# Mutating a nanobody against the Actinomadura LexA repressor

Target, LexA repressor from Actinomadura (possibly a single domain): MDWAKIIKGRALIRAEVTGASMLPALRPGDRLVVLSGGDVAAGDLVVARRPDDPETVIVKRATFRDGDGWWLESDNQDAPGRRDSWDFGAVPDGRVLGRAVARYRPLRRVGLLRRARR

Starting nanobody, numbered sequentially rather than by an antibody scheme: QVQLVETGGGLVQAGGSLRLSCATSGFPGNVALVGWYRQAPGKERELVASILFTGIPNYADSVKGRFTISRDNAKNTISLEMNSLKPDDTAVYYCNIIIISEGDEDNWGQGTQVTVSS

Structures and outcomes were computed, not measured, with each mutation's effect inferred from the predicted interface.

## Round 1: L33Y

After L33Y in CDR1, the interface was predicted to be far less stable. The binder's Leu33 had rested against target Tyr104 and Val110, whereas the tyrosine variant could not be placed on the target with confidence. A rigid phenol ring may have been too large for the space between those residues. The starting design remained the template, the best design so far and the basis for the next mutation.

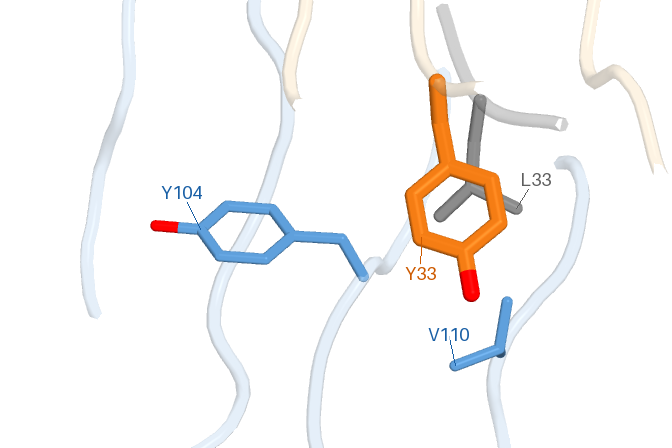
L33Y near target Tyr104 and Val110, with the old side chain in gray, the new one in orange and target residues in blue. Each close-up shows one of several predicted models, with close polar atoms joined by dashes; the text follows the consensus of the predictions, so the two can differ.

## Round 2: G55E

In terms of predicted binding, G55E in CDR2 was a large step backward from the template. The binder's Gly55 had only grazed target Trp3, yet glutamate left no reliable binding mode. So faint a contact did not explain the loss, though the loop may have needed a backbone shape that glycine adopts most easily. The template was kept.

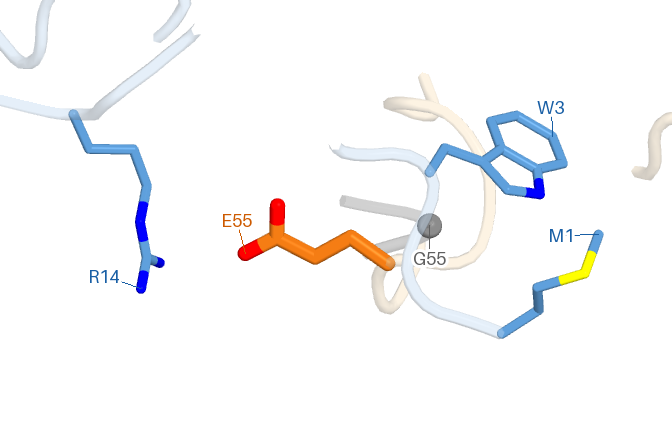
G55E laid onto the template's pose, with target Met1, Trp3 and Arg14.

## Round 3: L33F and G55E

The variant combining L33F in CDR1 with G55E in CDR2 was predicted to bind far less tightly than the template. Binder Leu33 had met target Tyr104 and Val110, and Gly55 had brushed target Trp3, but no dependable complex emerged with both replaced. G55E had already caused a large loss alone, so phenylalanine could not be judged separately. Neither mutation was retained.

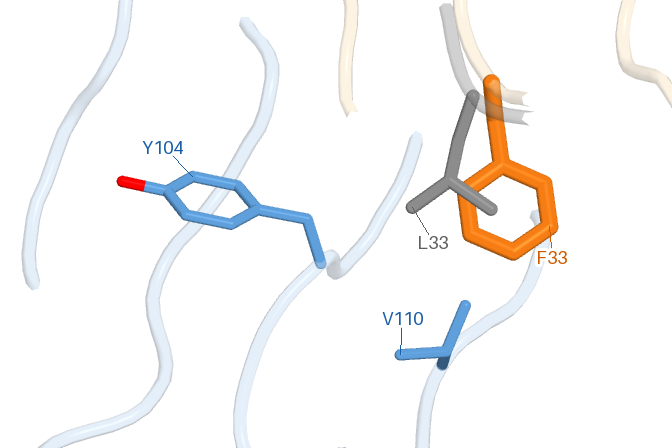
L33F laid onto the template's pose, with target Tyr104 and Val110.

## Round 4: T54D

The modelled interface after T54D in CDR2 was more stable. The binder's Thr54 had made only glancing contact with target Trp3 and Ala4, while aspartate formed a salt bridge with target Arg14.

Binder Leu52 and Phe53 already lay against that arginine, so a carboxylate probably added charge pairing to an existing patch of packing. The gain came even though binder Ile98 lost its contact with target Gly111. The T54D variant became the template.

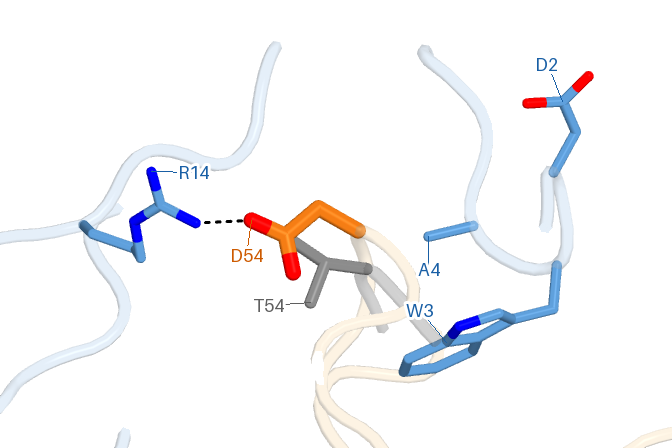
T54D with target Asp2, Trp3, Ala4 and Arg14.

## Round 5: S50M and L52I

For predicted binding, the CDR2 pair S50M and L52I was a major setback. In the template, Ser50 had skimmed target Leu107, and Leu52 had packed against target Arg14 and Tyr104. The double mutant had no trustworthy placement. Methionine may have crowded the site, or the branching of isoleucine near the backbone may have upset the packing, but the two effects were not separated. Both mutations were dropped.

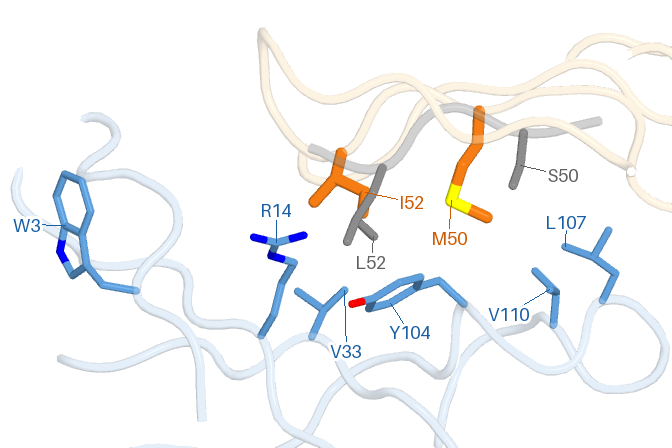
S50M and L52I with target Trp3, Arg14, Val33, Tyr104, Leu107 and Val110.

## Round 6: G55S

The G55S variant, altered in CDR2, was expected to bind much less tightly than the template. Binder Gly55 had no consistent target contact at this stage, yet even a small, neutral serine left the binding mode uncertain. Taken with G55E, this suggested that glycine mattered for the shape of the loop, since charge could not account for both losses. The template stayed as it was.

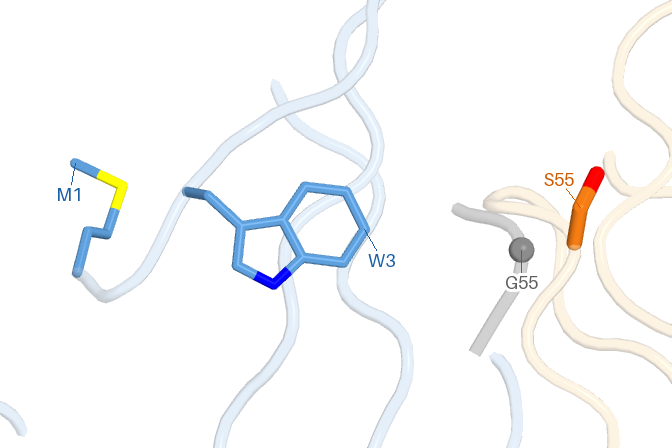
G55S with target Met1 and Trp3.

## Round 7: I100V

With I100V in CDR3, the interface was computed to be more stable. Valine packed against target Val101 just as isoleucine had, and the differences appeared elsewhere. Binder Ile98 regained target Gly111, binder Asp104 formed a salt bridge with target Arg99, and binder Asp106 settled against target Leu112.

Removing one carbon plausibly let CDR3 seat better while preserving its hydrophobic contact. I100V joined T54D in the template.

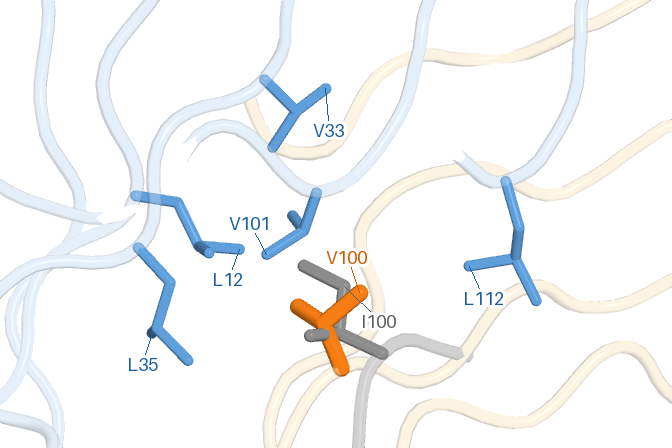
I100V with target Leu12, Val33, Leu35, Val101 and Leu112.

## Round 8: N58E

In terms of predicted binding, N58E in CDR2 was neither a gain nor a loss. Glutamate preserved asparagine's packing against target Leu107 and added a salt bridge with target Arg105. The cost of stripping water from the charges and ordering two flexible side chains may have offset their attraction. The template kept Asn58.

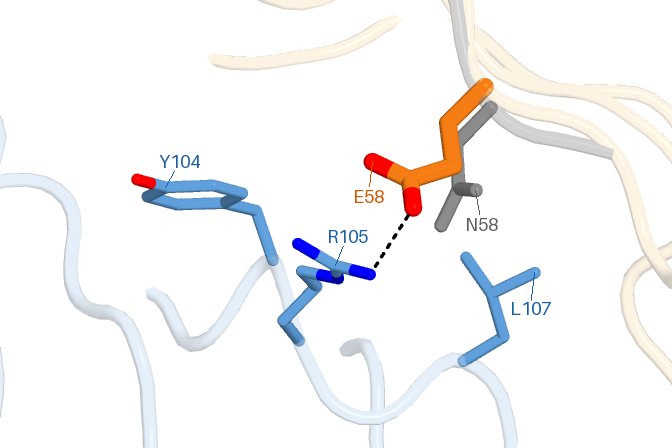
N58E with target Tyr104, Arg105 and Leu107.

## Round 9: D106P

The binder carrying D106P in CDR3 was predicted to hold the target far less tightly. Its Asp106 had lain against target Leu112, but proline found no lasting partner. Binder Asp104 also lost both its salt bridge with target Arg99 and its packing against Leu112, and a new contact between binder Ile56 and target Arg14 did not compensate. Proline restricts the backbone and lacks an amide hydrogen, so it may have distorted the loop. The mutation was discarded.

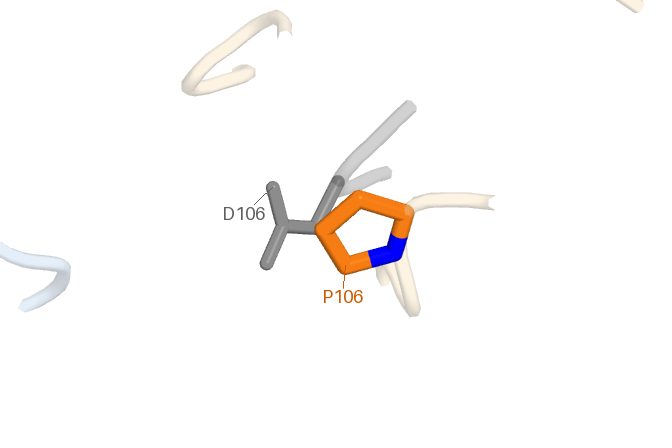
D106P with the old binder laid onto the new pose and no target residue near enough to be drawn.

## Round 10: A32S and S101R

After A32S in CDR1 and S101R in CDR3, the modelled interface was far less stable. Binder Ala32 had packed against target Val33, and binder Ser101 had made a backbone hydrogen bond to target Arg99. The variant gave no convincing complex. A hydroxyl beside the nonpolar valine, or a long, positive side chain near Arg99, could each have been responsible. The template was unchanged.

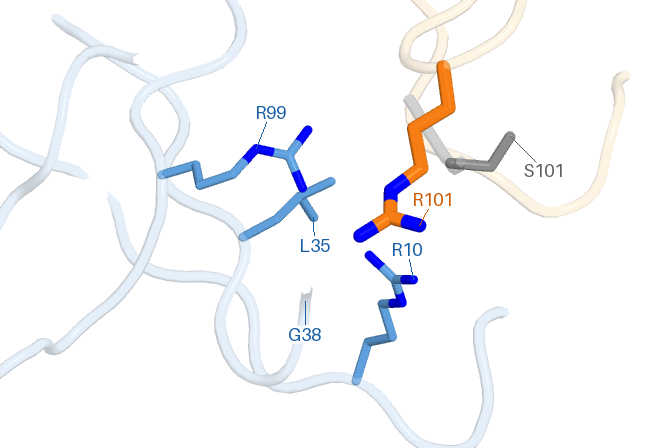
S101R with target Arg10, Leu35, Gly38 and Arg99.

## Round 11: L33I and S101G

In predicted binding, L33I in CDR1 together with S101G in CDR3 was an improvement over the template. By this point binder Leu33 only brushed target Tyr104 and Val110, whereas isoleucine packed against both and also reached target Val33. Binder Gly101 kept the hydrogen bond to target Arg99, a backbone interaction that needed no serine side chain.

Isoleucine's shape may have suited the hydrophobic patch, and glycine may have relaxed CDR3, but neither was tried alone. Both entered the template alongside T54D and I100V.

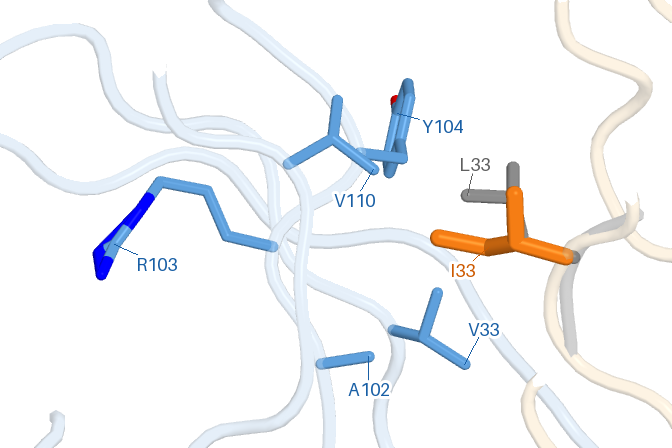
L33I with target Val33, Ala102, Arg103, Tyr104 and Val110.

## Round 12: Y59I

The Y59I variant, changed in CDR2, was expected to bind about as tightly as the template. Tyrosine and isoleucine each made only marginal contact with target Leu107, which suggested a peripheral position. Binder Asn58 gained a hydrogen bond to the backbone of target Tyr104 without evident benefit. The template retained Tyr59.

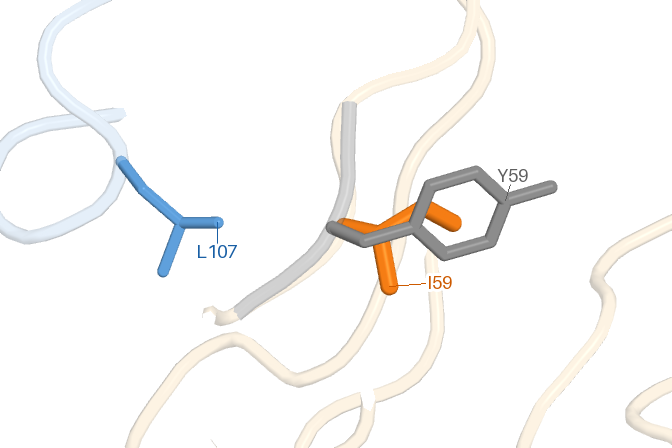
Y59I with target Leu107.

## Round 13: F53W and D104E

Following F53W in CDR2 and D104E in CDR3, the interface was predicted to be less stable. Tryptophan kept phenylalanine's contacts with target Leu12, Ile13, Arg14 and Val33 and extended to Lys5. Glutamate kept aspartate's salt bridge with target Arg99 and its packing against Leu112, and also reached Val101.

Elsewhere, binder Asn30 gained target Ile7, but binder Leu52 lost target Arg14 and binder Asp106 lost target Leu112. The larger side chains may have won contacts at their neighbors' expense, although the loss could not be assigned to either mutation. Neither was carried forward.

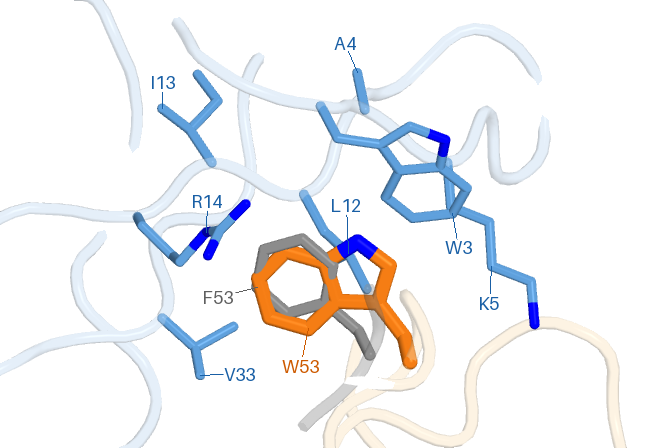
F53W with target Trp3, Ala4, Lys5, Leu12, Ile13, Arg14 and Val33.

## Round 14: N58R and D104Y

For computed binding, N58R in CDR2 with D104Y in CDR3 was a large step backward. Binder Asn58 had rested on target Leu107, while binder Asp104 had paired with target Arg99 and packed against Leu112. The variant could not be positioned reliably. Tyrosine removed the charge needed for that salt bridge, and arginine may have been repelled by target Arg105, so either could have contributed. The template stood.

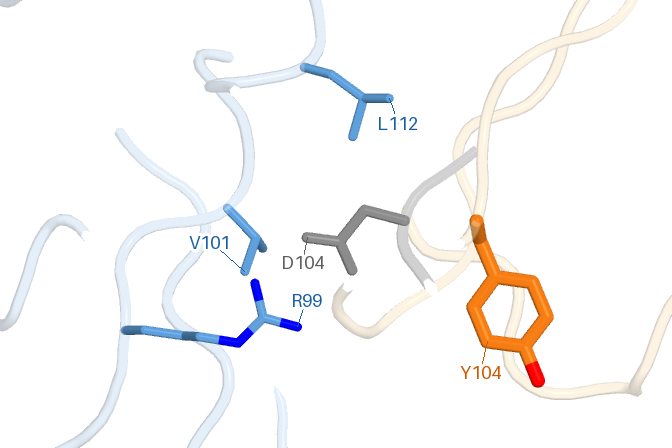
D104Y laid onto the template's pose, with target Arg99, Val101 and Leu112.

## Round 15: I98W

The I98W variant, mutated in CDR3, was predicted to bind far less tightly than the template. Like isoleucine, tryptophan lay against target Gly111 and Leu112, but the binder shifted on the target. Its Asn30 lost target Leu12, its Ile33 lost target Val33, and its Asp104 lost the salt bridge with target Arg99. The bulky indole probably wedged other parts of the interface apart. Ile98 stayed in the template.

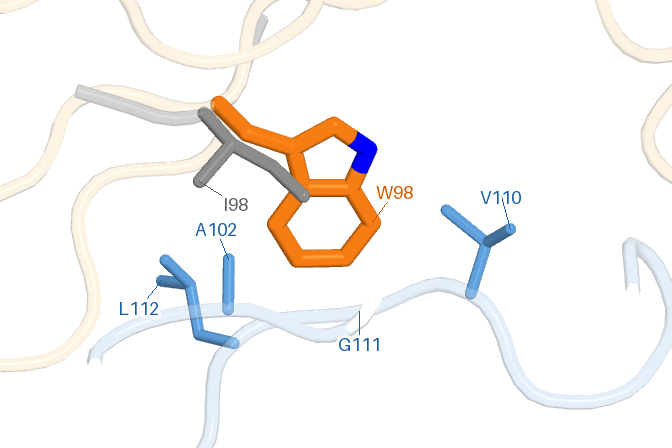
I98W with target Ala102, Val110, Gly111 and Leu112.

## Round 16: D54P

The computed interface after D54P in CDR2 was far less stable. The salt bridge from binder Asp54 to target Arg14 disappeared, and proline made no persistent contact in its place. Binder Phe53 picked up target Lys5, but CDR1 loosened: its Asn30 lost target Leu12, and its Ala32 and Ile33 both lost target Val33. The missing charge and a constrained backbone may both have mattered. The template kept Asp54.

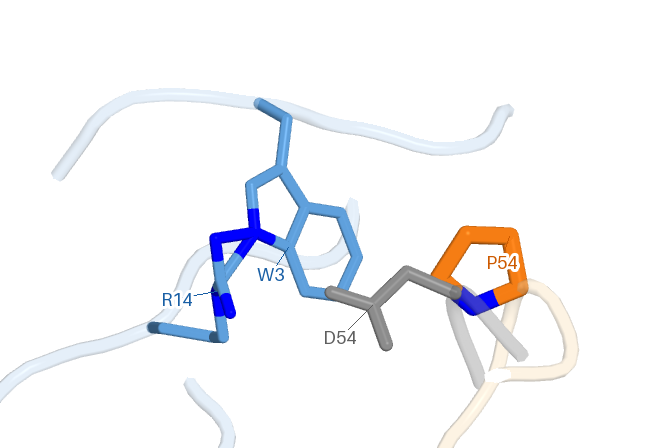
D54P with target Trp3 and Arg14.

## The final design

The best design overall was the template from round 11, carrying L33I, T54D, I100V and S101G. It was predicted to bind far better than the starting nanobody, and its interface was modelled with confidence.

Final sequence: QVQLVETGGGLVQAGGSLRLSCATSGFPGNVAIVGWYRQAPGKERELVASILFDGIPNYADSVKGRFTISRDNAKNTISLEMNSLKPDDTAVYYCNIIIVGEGDEDNWGQGTQVTVSS

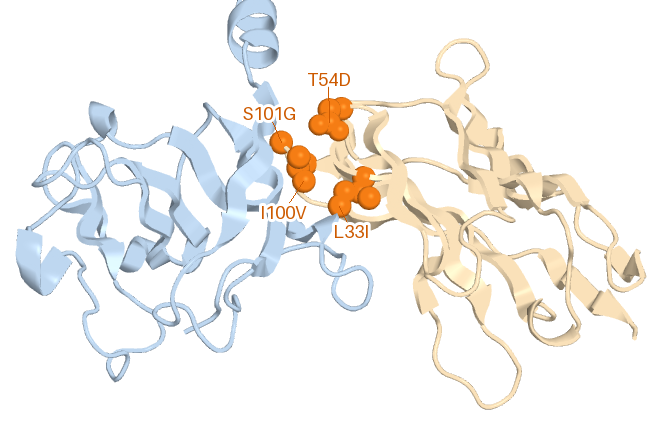
The whole final complex, with the target in pale blue, the binder in pale orange and the side chains that differ from the start as orange spheres.

## What this target wanted from a binder

The predictions favored closely fitted hydrophobic side chains across the target's strands and adjoining loop. Binder Phe53 covered target Leu12, Ile13, Arg14 and Val33, while binder Ala32, Ile33 and Leu52 filled in around target Val33, Tyr104 and Val110. The framework's Leu47 met target Leu107 and Val110. In CDR3, Ile98 suited target Gly111 and Leu112, and valine was preferred to isoleucine at position 100, opposite target Val101.

Around that core, the predictions favored acidic residues facing the target's arginines: binder Asp54 with Arg14, Asp104 with Arg99 and Asp106 with Arg114. Asp54 had the most direct support, whereas an extra salt bridge from position 58 brought no gain. Glycine was preferred at binder position 55 and was enough to keep the backbone hydrogen bond at 101.

The predictions disfavored large aromatics at binder positions 33 and 98, and proline at 54 and 106. Extra bulk at 50, 53 or 104 and arginine at 58 or 101 were also suspect, though these appeared only in paired mutations.